User: The target is a bacterial anti-sigma factor antagonist, and the binder is an 82-residue minibinder.

Target sequence: MEIRRSDEGTQVTLSVKGEIEVYSLPEFSRQVEALLDGPATVVLDLEALDYIDSSGLGFLVTLHERMERQGQRLILANLRSHVTRVFKITRLDQILDIRSGNEASTGA

Starting binder sequence: MTKEERVKIRIIKLMAKMKRELPRSDFNLLSIMEFYAIQAAINPKKRKTYLKYLEDVYEHVKDNPALLAVHKETLAIVYELL

The predicted pose of the binder on its target:
């Protein structure tokens, strides 16, 4: 798993390549949790995300709740179609702010 | 160890075993079943809701005998909390 950070004003984008799962989650968690109580908006660019397991899904739910309490906004952008289906079947698309590439750029 | 925690651990062990035995094309449905089962186990207030969502996964696995067997076993484990 590789993570790249890009800062744009009050928004931070983390671009994730590879997999978010039980073995990679500690590093992913560390980088995302460093942004709590920081930027107004955190965008996870998931265009290069190939797979997410149940531990990754559970973390994103917890992260969303923590960011809401801090007044921060979490956006999941550019999900690949097979990963998007996981969020739809788990109904997490009803909780999490999931956007296509053009939607994420206009919401800033 | 609580009953809920034992159920959670049993689900995790089942899914780890299945990931060793089943093709990677099945991993998304395994992860979905695991997510719903664990949420049903650890969240008593939403247990019925997540259990219903887990039951609804039947529509995605009914034509795959290996995944259907995992689905039935996952439900049986979660039902112990009722």

What is the site like?

Reply: Target helices supply a largely hydrophobic patch that includes Leu57, Val86, Ile89, Thr90 and Leu92, with Ser54 alongside. Loops add Glu19, Tyr51, Asp53 and Arg91. The binder meets this surface mainly with its second helix. All structures and binding effects here are computed, and however plausible, none is a measurement.

User: The starting design is the template until a mutation improves on it. What happens with leucine in place of the binder's Phe35?

Reply: Phe35, on the second helix, rests against the target's Ser54, Leu57, Thr90 and Leu92. Predicted affinity is lower with leucine, and the model finds no reliable placement for the binder. A smaller side chain may cover too little of this patch.

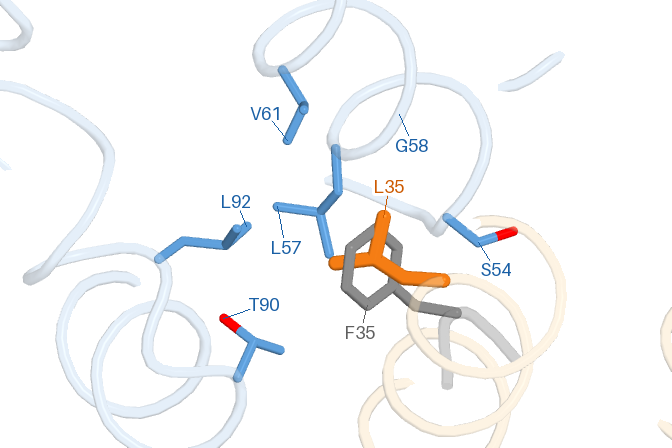
Leucine (new, orange) in place of Phe35 (old, gray), with target residues in blue, including Ser54, Leu57, Thr90 and Leu92. Throughout, dashed lines are the polar contacts of just the one model drawn; the text goes by what most predictions agree on, which may be fewer bonds.

User: And leucine in place of Asn28?

Reply: Asn28, on the same helix, lies against the target's Val86. This variant scores below the template. Its binding arrangement is uncertain, so contacts offer no explanation, though the nearby target His82 and Arg85 may prefer a polar neighbor.

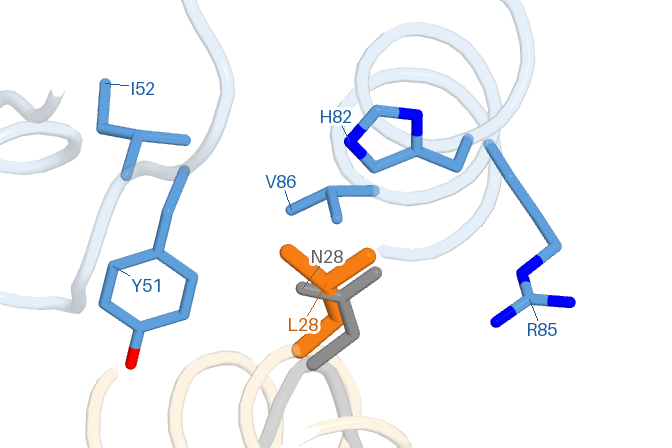
Leucine in place of Asn28, with the target's Tyr51, His82, Arg85 and Val86.

User: What about methionine in place of Phe35?

Reply: This replaces the ring that meets the target's Ser54, Leu57, Thr90 and Leu92. The variant is expected to be a weaker binder, again with no dependable bound structure. Methionine is hydrophobic but flexible, and may be a poor substitute for a broad, rigid ring.

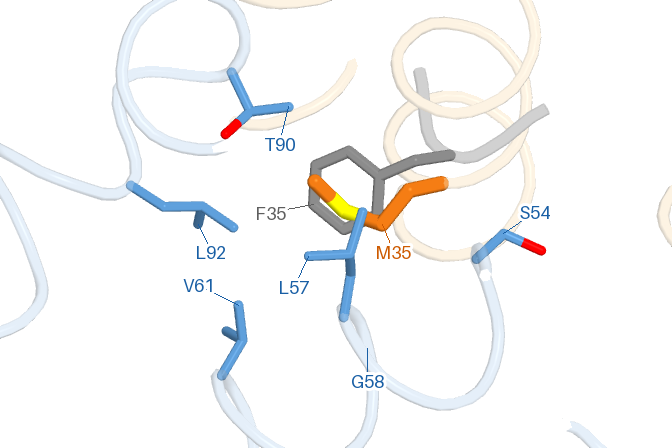
Methionine in place of Phe35, with the target's Ser54, Leu57, Thr90 and Leu92.

User: What does asparagine in place of Ser31 do?

Reply: Ser31, on the second helix, hydrogen bonds to the target's Tyr51 and sits against its Asp53. Predicted affinity increases, and this design becomes the template. Asparagine keeps the same partners, so the cause is unclear, but its longer amide may reach this polar loop more comfortably.

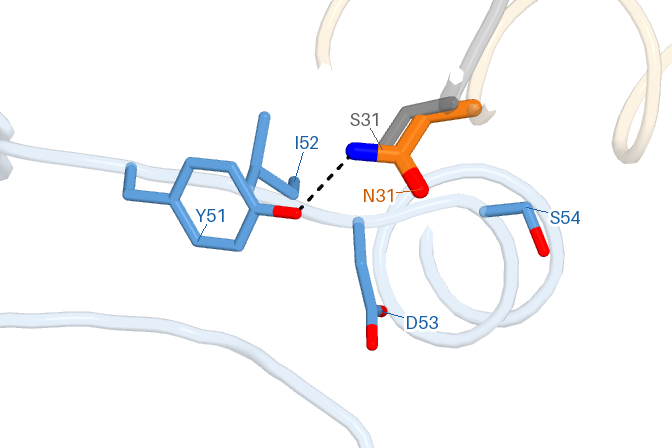
Asparagine in place of Ser31, with the target's Tyr51, Ile52, Asp53 and Ser54.

User: And lysine in place of Arg20?

Reply: Arg20, on the first helix, has no lasting contact with the target. Predicted affinity is essentially unchanged, so the template stays. Lysine keeps the positive charge and likewise engages nothing on the target.

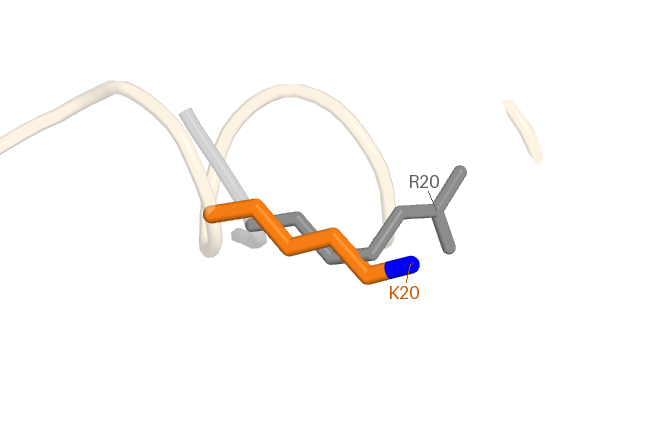
Lysine in place of Arg20, with no target residue close enough to draw.

User: How does glutamine in place of Tyr53 fare?

Reply: The binder's Tyr53, on the third helix, leans on the target's Arg91. With glutamine, predicted affinity decreases. The new side chain only grazes Arg91, and the binder's Phe35 loses contact with the target's Thr90. An aromatic face suits arginine's flat, charged end, and may also help seat the neighboring interface.

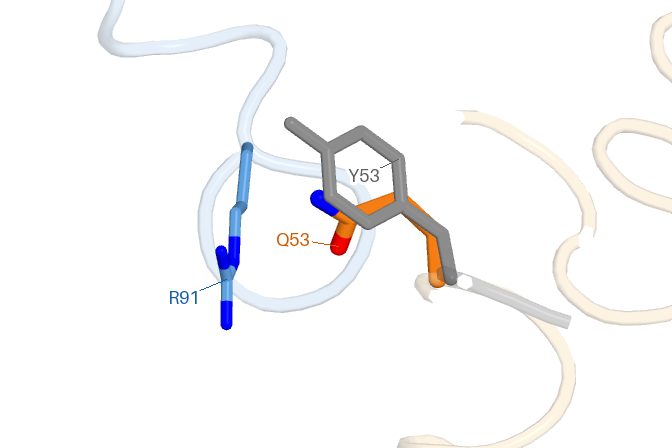
Glutamine in place of the binder's Tyr53, with the target's Arg91.

User: What about arginine in place of Tyr79?

Reply: Tyr79, on the fourth helix, makes no persistent target contact. The variant scores far above the template and replaces it. Arg79 does not engage the target either, so contacts leave the gain unexplained. An effect on the binder's own fold or overall charge is possible.

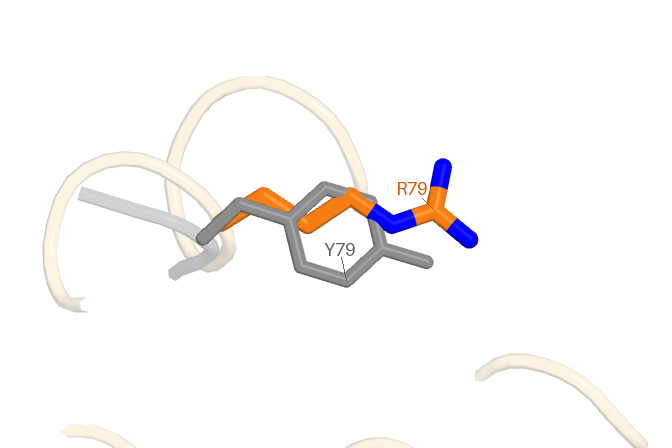
Arginine in place of Tyr79, with no target residue close enough to draw.

User: And aspartate in place of Asn28?

Reply: Asn28 still rests on the target's Val86. Predicted affinity is much higher with aspartate, which joins the template. Asp28 keeps the Val86 contact and gains no salt bridge. Its negative charge may complement the region around the target's His82 and Arg85, which would also fit leucine's poorer showing here.

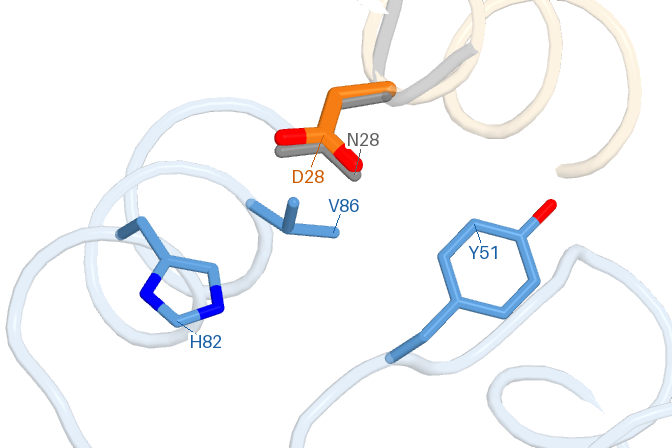
Aspartate in place of Asn28, with the target's Tyr51, His82 and Val86.

User: What does the step with alanine in place of Glu34 show?

Reply: Glu34, on the second helix, lies against the target's Ser54. The alanine variant is expected to be a much weaker binder. Ala34 hardly reaches Ser54, and the binder's Phe35 loses a backbone hydrogen bond with that serine. The longer side chain probably helps hold this stretch of helix in position.

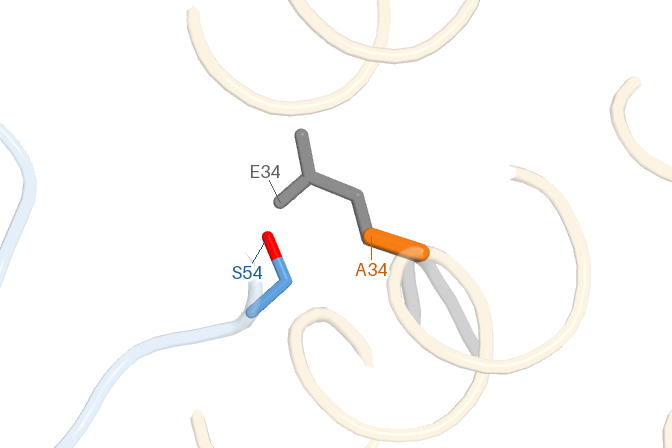
Alanine in place of Glu34, with the target's Ser54.

User: And histidine in place of Phe35?

Reply: In the current template, Phe35 has that hydrogen bond with Ser54 and nestles among the target's Leu57, Gly58, Val61, Thr90 and Leu92. Predicted affinity decreases sharply. Histidine retains only Leu57 and Thr90, suggesting that a smaller, more polar ring cannot fill this hydrophobic space.

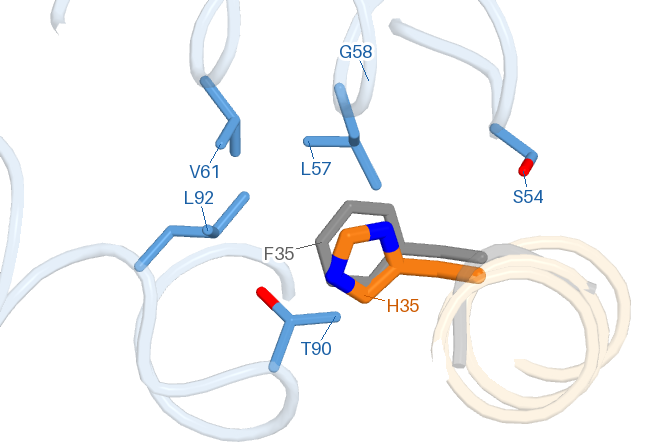
Histidine in place of Phe35, with the target's Leu57, Gly58, Val61, Thr90 and Leu92.

User: What about arginine in place of Lys19?

Reply: The binder's Lys19, on the first helix, now just brushes the target's Tyr51 and Asp53. Arginine scores below the template. It skims Tyr51 alone, and the contacts at the target's Ser54 rearrange: the binder's Glu34 gains a hydrogen bond, while Phe35 trades its backbone hydrogen bond for packing. The bulkier group may nudge the binder into a less favorable position.

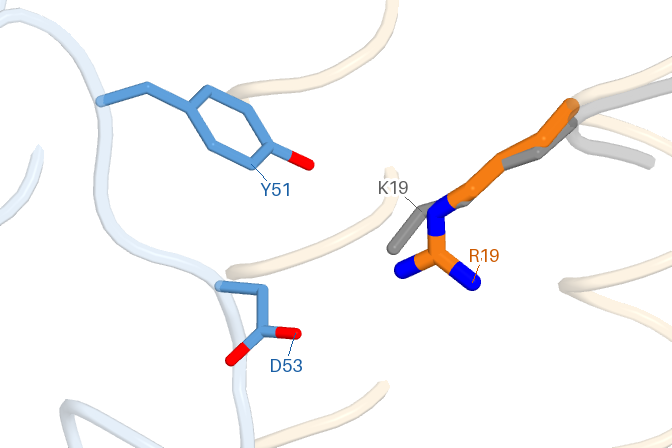
Arginine in place of Lys19, with the target's Tyr51 and Asp53.

User: And serine in place of Asp56?

Reply: Asp56, on the third helix, forms a salt bridge with the target's Arg91. The variant scores about level with the template, which is retained. Serine scarcely meets Arg91, so the bridge seems to add little, perhaps because water competes for both charges.

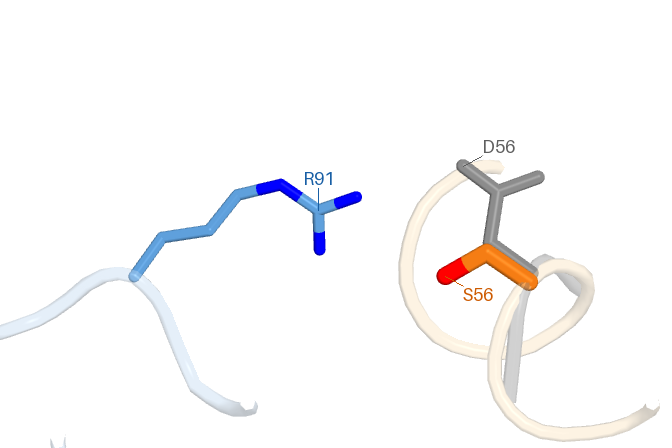
Serine in place of Asp56, with the target's Arg91.

User: How does leucine in place of Phe35 fare on the current template?

Reply: Here Phe35 spans the target's Leu57, Gly58, Val61, Thr90 and Leu92, with the backbone hydrogen bond to Ser54. Predicted affinity is far lower. Leucine holds on to Leu57 alone. The binder's Glu34 gains a hydrogen bond to Ser54, but its Tyr36 loses one to the target's Arg91. Together with methionine and histidine, this suggests the patch needs both the breadth and the nonpolar character of phenylalanine.

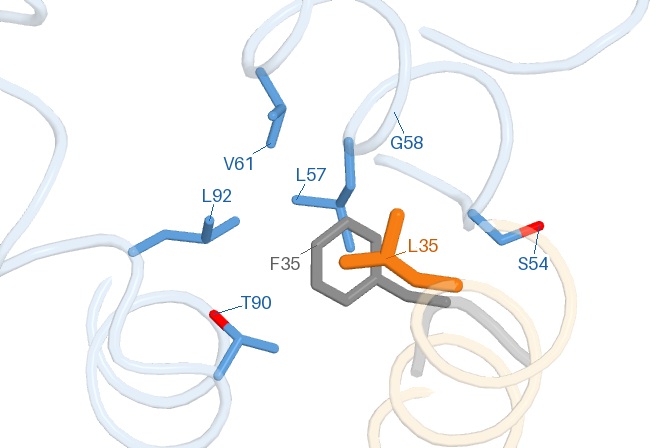
Leucine in place of Phe35, with the target's Ser54, Leu57, Val61, Thr90 and Leu92.

User: What about lysine in place of Arg24?

Reply: Arg24, on the second helix, has only a marginal contact with the target's Glu19 in this template. Predicted affinity holds steady, and arginine stays. Lysine makes no consistent target contact, but there was apparently little to lose.

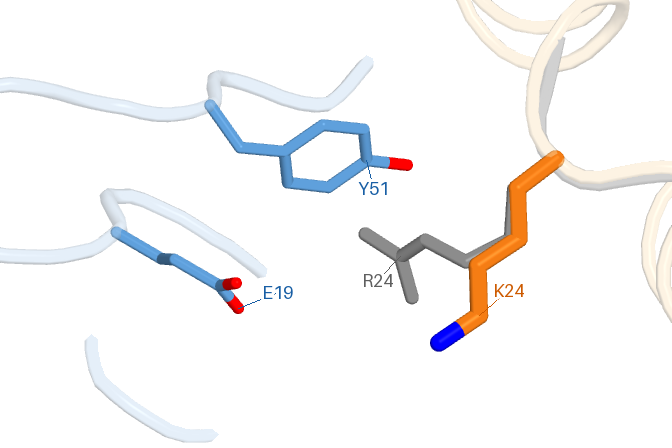
Lysine in place of Arg24, with the target's Glu19 and Tyr51.

User: And leucine in place of Tyr36?

Reply: Tyr36, on the second helix, rests on the target's Thr90 and hydrogen bonds to Arg91 and to the backbone of Ile89 and Thr90. The variant is expected to be a stronger binder and becomes the template. Leucine keeps the Thr90 packing without those hydrogen bonds, and the binder's Phe35 now also presses against the target's Ser54. A compact nonpolar side chain may let the helix settle more snugly.

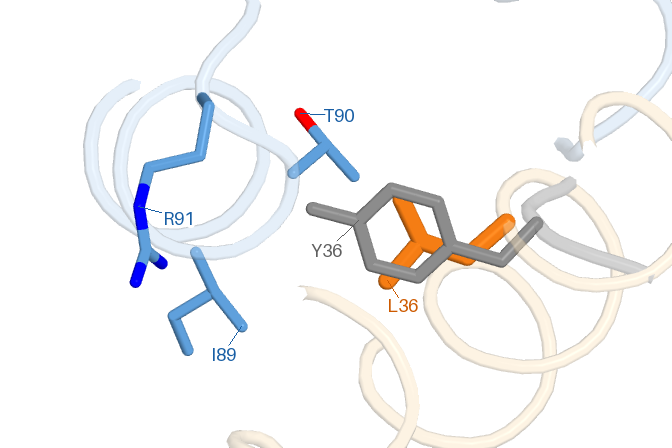
Leucine in place of Tyr36, with the target's Ile89, Thr90 and Arg91.

User: What happens with glycine in place of Arg24?

Reply: In the new template, Arg24 forms a salt bridge with the target's Glu19. Predicted affinity is about the same, so the mutation is not adopted. Glycine loses the bridge, and the binder's Phe27 no longer rests on the target's Tyr51. As with lysine, this edge of the interface appears forgiving.

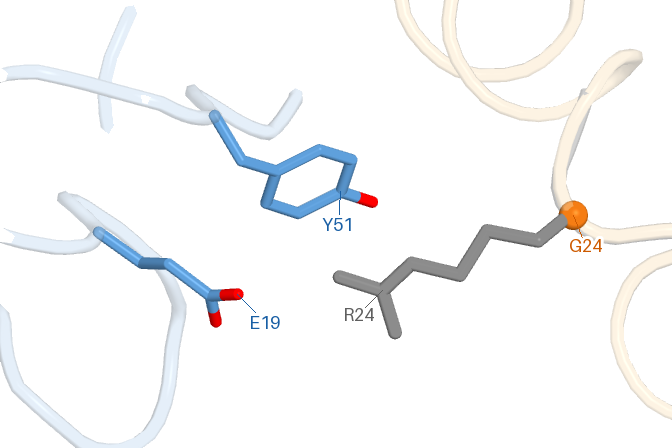
Glycine in place of Arg24, with the target's Glu19 and Tyr51.

User: And methionine in place of Tyr50?

Reply: The binder's Tyr50, on the third helix, lightly touches the target's Ile95. Methionine scores on a par with the template, which stays. It has no sustained target contact, so that light touch probably matters little.

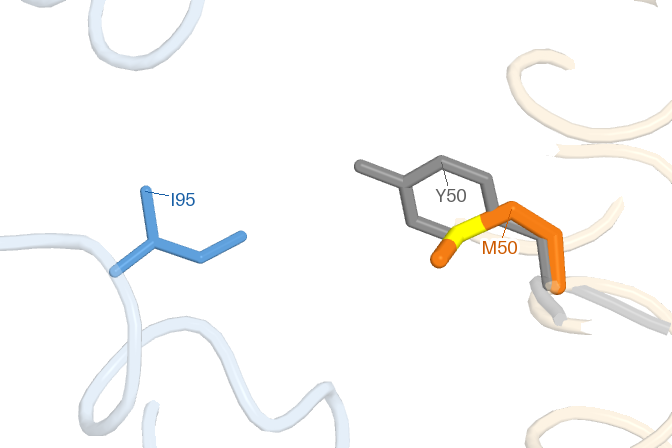
Methionine in place of Tyr50, with the target's Ile95.

User: Which design comes out best overall?

Reply: It carries aspartate in place of Asn28, asparagine in place of Ser31, leucine in place of Tyr36 and arginine in place of Tyr79. Its predicted affinity is far higher than the starting design's, and its interface is modelled with confidence.

Final binder sequence: MTKEERVKIRIIKLMAKMKRELPRSDFDLLNIMEFLAIQAAINPKKRKTYLKYLEDVYEHVKDNPALLAVHKETLAIVRELL

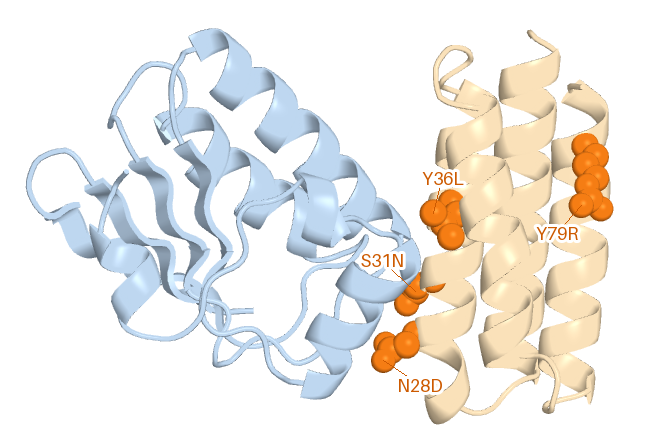
The whole final complex, with the target in pale blue, the binder in pale orange and side chains that differ from the start as orange spheres.

User: So what does this target want from a binder?

Reply: The predictions favor a helix that sets phenylalanine at binder position 35 into the patch formed by the target's Leu57, Gly58, Val61, Thr90 and Leu92. Beside it, they favor glutamate at 34 against the target's Ser54 and a compact hydrophobic leucine at 36 against its Thr90. The binder's Ile32 and His60 also meet the target around Ile89, though neither is varied.

Around that core, the preferred binder residues are aspartate at 28 by the target's Val86, asparagine at 31 by its Tyr51 and Asp53, lysine at 19 near the same loop, and aromatic tyrosine at 53 against its Arg91. Arginine at 79 is strongly favored for reasons the contacts do not reveal. Binder positions 20, 24, 50 and 56 tolerate the mutations tried, even where a salt bridge is lost.

The predictions argue against leucine, methionine or histidine at 35, alanine at 34, leucine at 28, glutamine at 53 and arginine at 19. Overall, they favor a well-filled hydrophobic center with suitable polar neighbors more than additional bonds at the rim.